The target was the DUF4303 domain-containing protein of Pseudomonas entomophila.

Target sequence: MHTEKLTMDWAGLKEHIADAVIQSLPELLAAHPGENVYAIALYTDSSAMTVALAANSWEALEIKLRAEDELDRQDLEAAYTWATSEWVYEGWGGQHFEPVCERLRESEARSDFDTFKQTVISCMVEALECVSRKGVFESICHVRPILFVSMTDDNAAEGIENSSARMLNSNEVLHKFLARYQV

Starting minibinder: MTRREELRDRVALKSQLKQLQAAFDWFDEVRAEARRAGRPPSDHARRMFLRELSAIASPPAFQRFLQ

In silico complex, binder last:
Amino acid sequence: MHTEKLTMDWAGLKEHIADAVIQSLPELLAAHPGENVYAIALYTDSSAMTVALAANSWEALEIKLRAEDELDRQDLEAAYTWATSEWVYEGWGGQHFEPVCERLRESEARSDFDTFKQTVISCMVEALECVSRKGVFESICHVRPILFVSMTDDNAAEGIENSSARMLNSNEVLHKFLARYQV
Amino acid sequence: MTRREELRDRVALKSQLKQLQAAFDWFDEVRAEARRAGRPPSDHARRMFLRELSAIASPPAFQRFLQ
Repeated sequence: MHTEKLTMDWAGLKEHIADAVIQSLPELLAAHPGENVYAIALYTDSSAMTVALAANSWEALEIKLRAEDELDRQDLEAAYTWATSEWVYEGWGGQHFEPVCERLRESEARSDFDTFKQTVISCMVEALECVSRKGVFESICHVRPILFVSMTDDNAAEGIENSSARMLNSNEVLHKFLARYQV
Repeated sequence: MTRREELRDRVALKSQLKQLQAAFDWFDEVRAEARRAGRPPSDHARRMFLRELSAIASPPAFQRFLQ
């Protein structure tokens, strides 16, 4: 008896992720009226067990930087601006993403983990592309935020952030993003 | 190590602590579910938890913290 190769419904996963973004963002903006969201990201962990949304606003960033010693602010500014783990709205709308996370944790496709993880990252990028094509970011954000995909706890995160940002953003804002950690 | 490098490690270590807490919270839910079912957590869930702990510890900031 031959074991059939198990596959995950990746198109369905992508659509679930996109739907979770569409549900989560209006809730964020309703909870924080008057804030100017400048960045939105999807992120996973290095074991690809989760998909989560993070966002940050200029107002939240300013408050966080002002809490730091003046001498440290210049050195912390890039991390506080761009690292999803430092953003105030890290993990926003987690209830909408939990069904996606359950599918990831239980998937038999994890047996080829390198392929599985690459495919999860691709799904997150494609979900943001899908939401973007629907005009959602323009319709609910005053200024279109920078979009990217990231990973927590992984040395490869910056490369993935850069490559996803190239796919998701116009050239005008992209150059500033790509230079974000240059001294 | 420069002040900038120290601050970046601080940021990374804070992120790793959050991920550690999340991993424990998730596995506590796994344990509670297994207890209700009258059996231990599955081998799959145990392996995923241990993999996640290893991944949290592998970034350079955590390795420098251990030295």

All structures and binding effects described here were computed, and none was measured in a laboratory.

## Mutant 1

With p.Gln19Ile/p.Trp26Val/p.Glu52Ile, the design was expected to be a much weaker binder than the template, initially the starting sequence. Gln19 and Trp26 in the binder's first helix had rested against target Thr152 and Met49/Arg105, respectively, while Glu52 in the second had hydrogen-bonded to target Ser47. The mutant could not be placed reliably, and the loss could not be traced to one mutation.

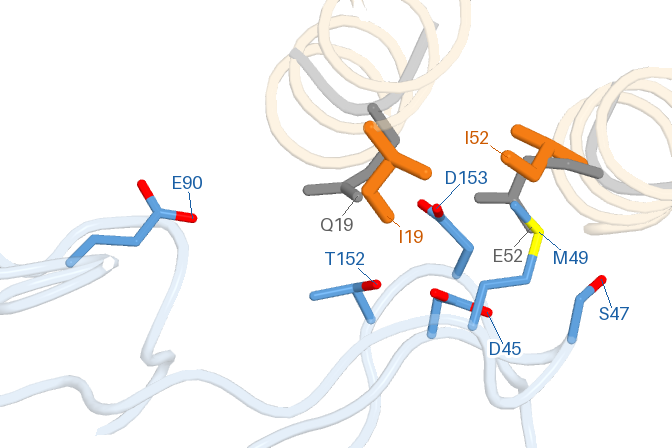
Binder p.Glu52Ile/p.Gln19Ile is overlaid on the template's pose near target Asp45, Ser47 and Thr152, with old side chains gray, new ones orange and target residues blue. Only one of the repeated predictions is pictured each time, with dashes for its possible hydrogen bonds; the discussion ignores those that don't recur across predictions.

## Mutant 2

The combination p.Val11Ser/p.His44Arg/p.Ala55Asp was also predicted to be a far weaker binder. Val11 had packed against target Ala79 and Glu86, His44 had bonded to the backbone of target Arg105, and Ala55 had grazed target Ser46 and Ser47. Lost packing or the new charges may have mattered, but no dependable pose emerged.

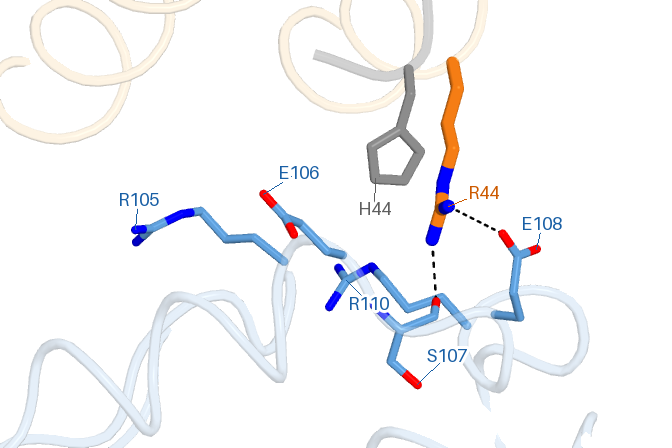
Binder p.His44Arg is shown near target Arg105 and Arg110.

## Mutant 3

For p.Arg3Val/p.Arg51Val, the expectation was a much weaker binder. Arg3 had formed a salt bridge with target Asp72, and Arg51 had lain against target Phe113. Valine offers neither charge nor reach, although the uncertain pose left both explanations open.

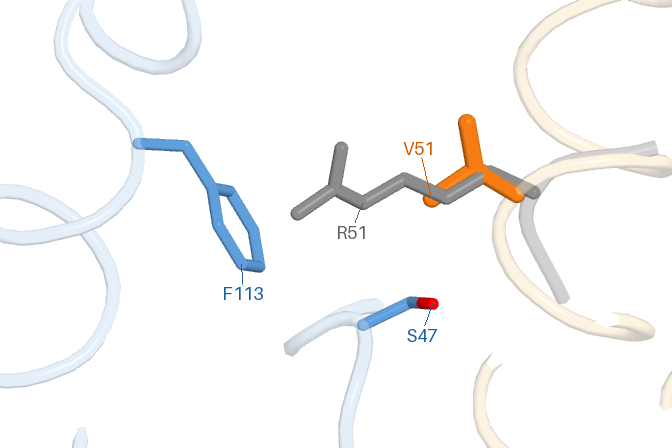
Binder p.Arg51Val is overlaid on the template's pose near target Ser47 and Phe113.

## Mutant 4

Alone, p.Arg4Gln was expected to give a weaker binder. Arg4 had touched target Asp75 and Val183 and paired with the aspartate's charge. Neutral glutamine cannot form that salt bridge, and the model found no convincing placement.

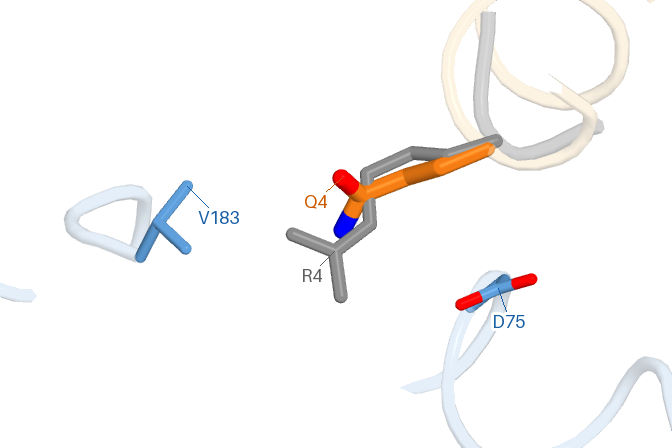
Binder p.Arg4Gln is shown near target Asp75 and Val183.

## Mutant 5

The p.Ser15Gly/p.His44Gln/p.Glu52Asn mutant was expected to be a stronger binder and became the template. Glu52 had sat near the like-charged target Asp45, whereas Asn52 hydrogen-bonded to both Asp45 and Ser47. Gln44 kept the bond to target Arg105's backbone and added packing on Arg110, while position 15 remained marginal. Binder Met48 and Arg51 also gained contact with target Ser47, so the benefit could only be assigned to the set.

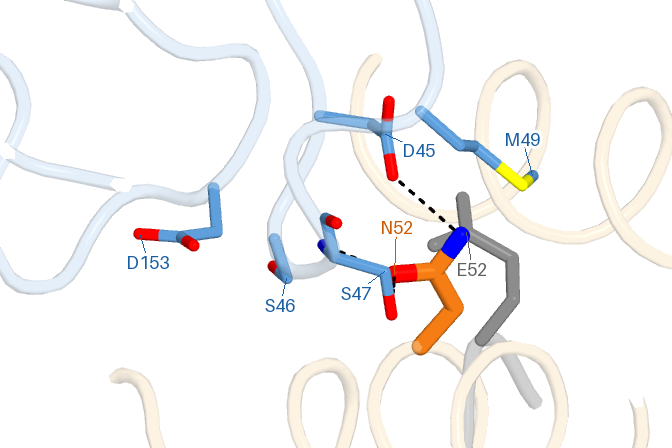
Binder p.Glu52Asn is shown near target Asp45 and Ser47.

## Mutant 6

Introducing p.Gln16Asn/p.Gln44Arg/p.Asn52Arg gave what was expected to be a far weaker binder. The shorter Asn16 lost contact with target Thr152 and Asp153, and Arg44 shifted from target Arg105 and Arg110 to Glu106 and Ser107. Arg52 leaned on target Asp45 without asparagine's hydrogen bond to it. Any of these shifts could have contributed.

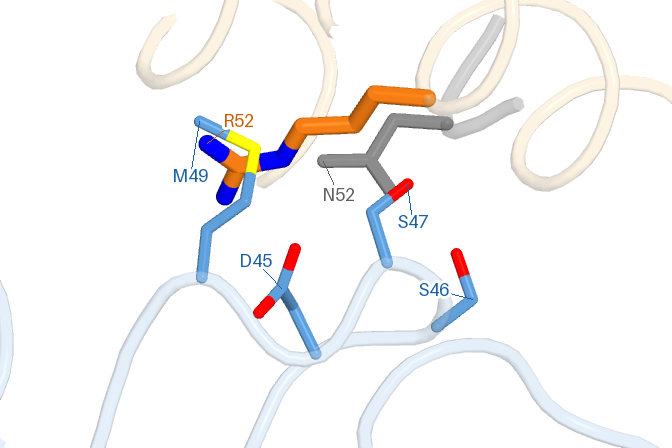
Binder p.Asn52Arg is shown near target Asp45 and Ser47.

## Mutant 7

On the current template, p.Arg4Gln was expected to bind about as well as its parent. Gln4 still packed on target Asp75, without the salt bridge. Given mutant 4, the need for that bridge apparently depended on the rest of the interface.

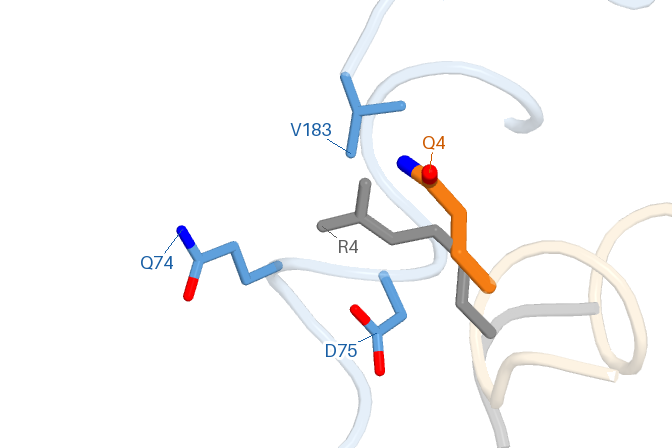
Binder p.Arg4Gln is shown near target Gln74 and Asp75.

## Mutant 8

A much weaker binder was predicted for p.Arg3Leu. The salt bridge to target Asp72 disappeared, and leucine only brushed target Asp75. A hydrophobic side chain seemed a poor partner for this acidic patch.

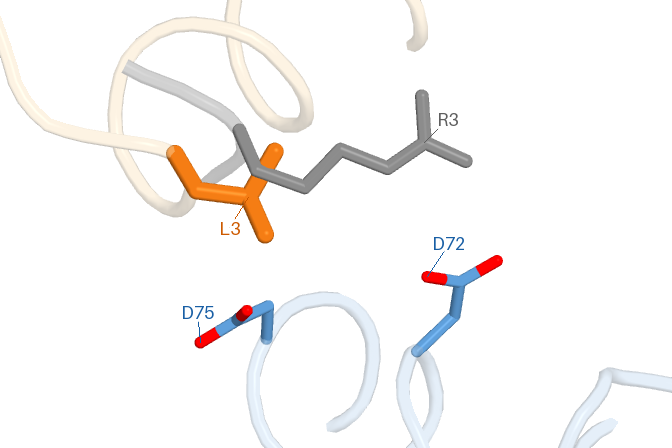
Binder p.Arg3Leu is shown near target Asp72 and Asp75.

## Mutant 9

Likewise, p.Arg3Ile was expected to be a far weaker binder. The bridge to target Asp72 was again lost, as was binder Leu7's packing on that residue. Two different aliphatic replacements thus suggested that arginine's charge and reach mattered here.

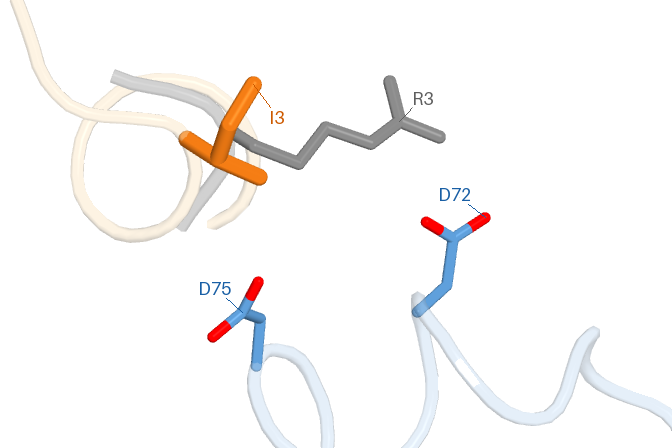
Binder p.Arg3Ile is shown near target Asp72 and Asp75.

## Mutant 10

The single mutation p.Gln19Leu was expected to make a much weaker binder. Gln19 had packed against target Thr152, and its replacement left no trustworthy pose. This polar site probably needed the amide, which could also help explain mutant 1.

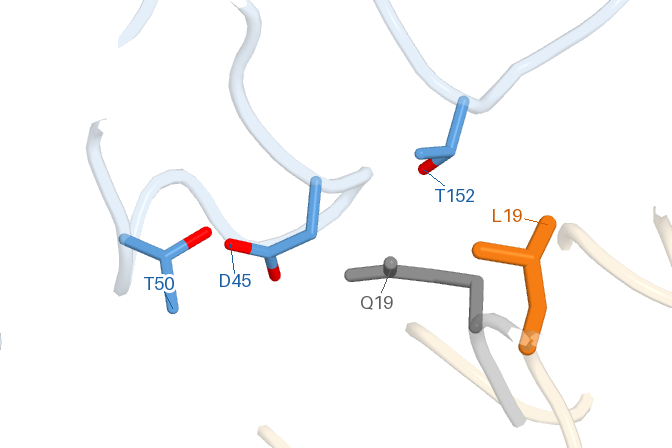
Binder p.Gln19Leu is shown near target Asp45 and Thr152.

## Mutant 11

Together, p.Ala23Thr/p.Met48Phe/p.Asn52Asp produced a far weaker predicted binder. Ala23 had skimmed target Met49, while flexible Met48 had fitted among target Ser47, Met49, Arg105 and Arg110. A rigid ring might crowd that site, and Asp52 might repel target Asp45, but neither idea could be checked without a reliable pose.

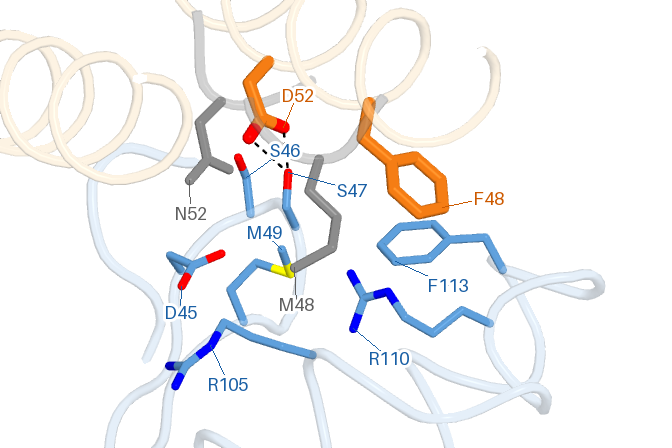
Binder p.Met48Phe/p.Asn52Asp is shown near target Asp45, Met49 and Arg110.

## Mutant 12

With p.Arg4Gln/p.Gln16Ala, expected binding was essentially unchanged. Gln4 again retained packing on target Asp75. Ala16 gave up a bond to target Thr152's backbone and most contact with Asp153, suggesting that binder Gln16 had contributed little.

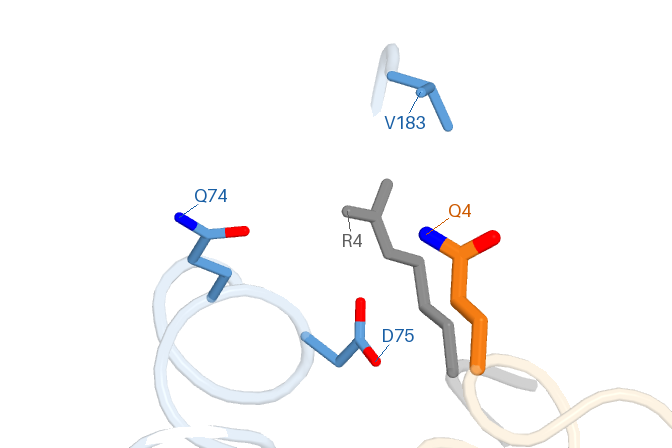
Binder p.Arg4Gln is shown near target Gln74 and Asp75.

## Mutant 13

The p.Arg51Asn mutant was expected to be a weaker binder. Arg51 had packed along target Ser46, Ser47 and Phe113, whereas asparagine scarcely reached the serines and missed the ring. Binder Gln44 also lost its packing on target Arg110. Side-chain length seemed important at position 51.

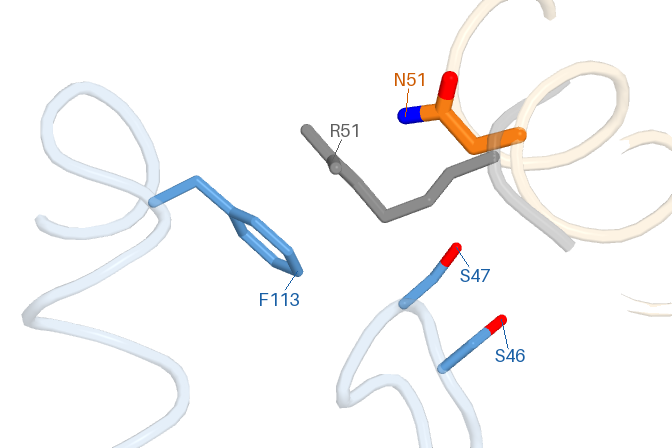
Binder p.Arg51Asn is shown near target Ser46, Ser47 and Phe113.

## Mutant 14

For p.Ala22Arg, the model pointed to a stronger binder, and the mutation was carried forward. Ala22, in the first helix, had made no lasting contact, but arginine reached target Glu90 and formed a salt bridge, the likely source of the gain. Binder Gln19 and Asn52 also picked up target Asp153, although binder Lys14 lost its bridge to target Glu86.

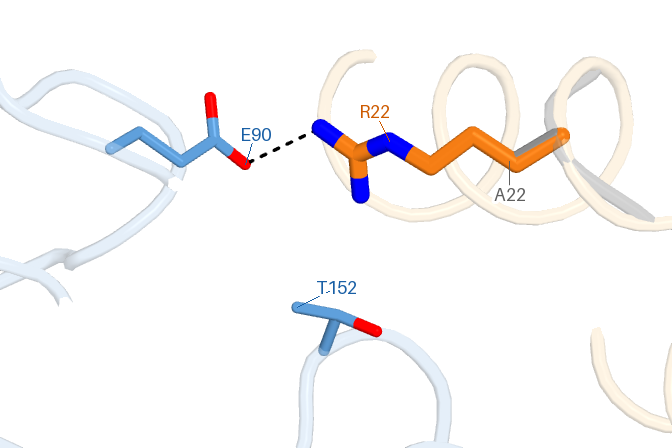
Binder p.Ala22Arg is shown near target Glu90 and Thr152.

## Mutant 15

Combining p.Gln44Arg/p.Asn52Arg/p.Ala55Asp was expected to yield a weaker binder. Arg52 gained salt bridges to target Asp45 and Asp153, and Asp55 hydrogen-bonded to target Ser47. However, Arg44 lay close to the like-charged target Arg110, and binder Arg8 lost its bridge to target Glu158. These costs may have outweighed the new bonds.

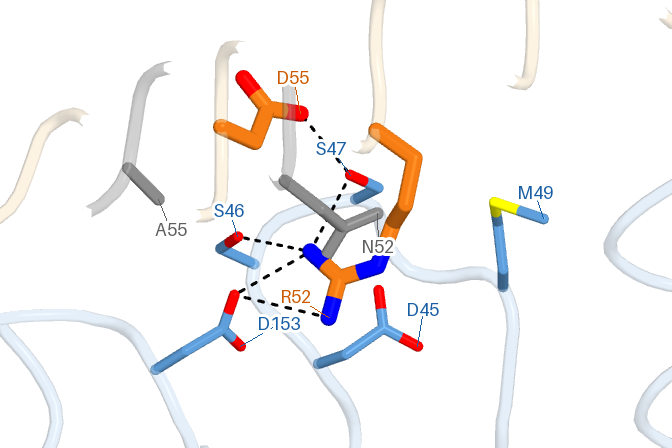
Binder p.Asn52Arg/p.Ala55Asp is shown near target Asp45, Ser47 and Asp153.

## Mutant 16

The reversion p.Asn52Glu was expected to be neither a stronger nor a weaker binder, and the template stayed. Hydrogen bonds to target Asp45, Ser46 and Asp153 gave way to bonds with Ser47, perhaps offsetting the like charges of both aspartates. This cautioned against crediting mutant 5 to Asn52 alone.

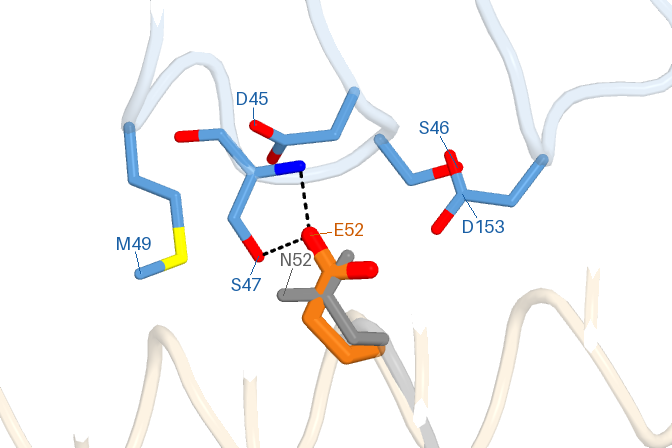
Binder p.Asn52Glu is shown near target Asp45, Ser47 and Asp153.

## Mutant 17

With p.Gln16Ala/p.Phe62Met, the design was expected to be a stronger binder, and both mutations were kept. Ala16 packed on target Asp153 as glutamine had, and position 62 in the third helix made no steady target contact before or after. Binder Lys14 regained its bridge to target Glu86, but the contacts at the mutated positions did not explain the improvement.

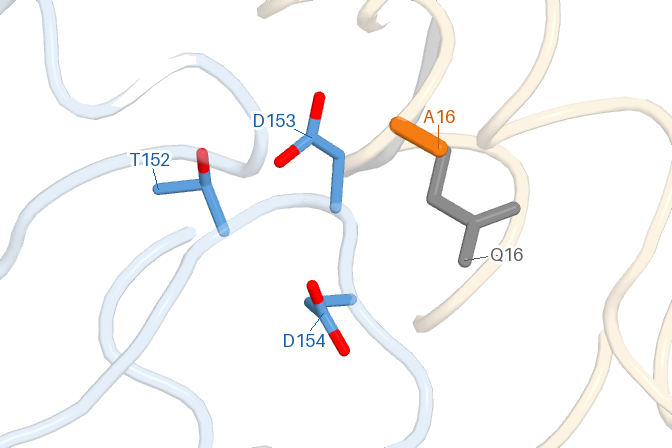
Binder p.Gln16Ala is shown near target Thr152, Asp153 and Asp154.

## Final design

The best design carried p.Ser15Gly/p.Gln16Ala/p.Ala22Arg/p.His44Gln/p.Glu52Asn/p.Phe62Met. It was expected to be a far stronger binder than the starting sequence, with a confidently modelled interface.

Final sequence: MTRREELRDRVALKGALKQLQRAFDWFDEVRAEARRAGRPPSDQARRMFLRNLSAIASPPAMQRFLQ

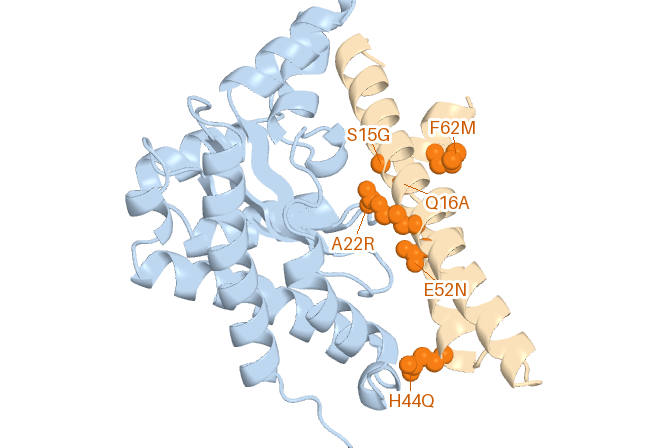
The final complex is shown with the target pale blue, the binder pale orange and side chains that differ from the start as orange spheres.

## What the predictions favored

The predictions favored a basic first helix facing the target's acidic residues. Binder Arg3 paired with Asp72 and Arg22 with Glu90, the two salt bridges best supported by single mutations. Binder Arg4, Arg8, Lys14 and Lys18 bridged to target Asp75, Glu158, Glu86 and Glu90, respectively, although Arg4 could become glutamine in a later template. Binder Leu7, Val11 and Trp26 supplied packing at target Leu76, Ala79 and Met49, but none was tested alone. Position 19 favored polar glutamine beside target Thr152, while alanine sufficed at 16.

On the binder's second helix, the predictions favored a long side chain at 51 to reach target Phe113. The best design also had flexible Met48 against target Met49 and Arg105, neutral Gln44 beside target Arg110, and a hydrogen-bonding residue at 52, where asparagine and glutamate fared alike.

The clearest things to avoid were aliphatic residues at binder positions 3 and 19 and a short side chain at 51. Arginine at 44 or 52, phenylalanine at 48 and aspartate at 52 or 55 appeared only in combinations predicted to bind more weakly, so they remained suspect without being individually implicated.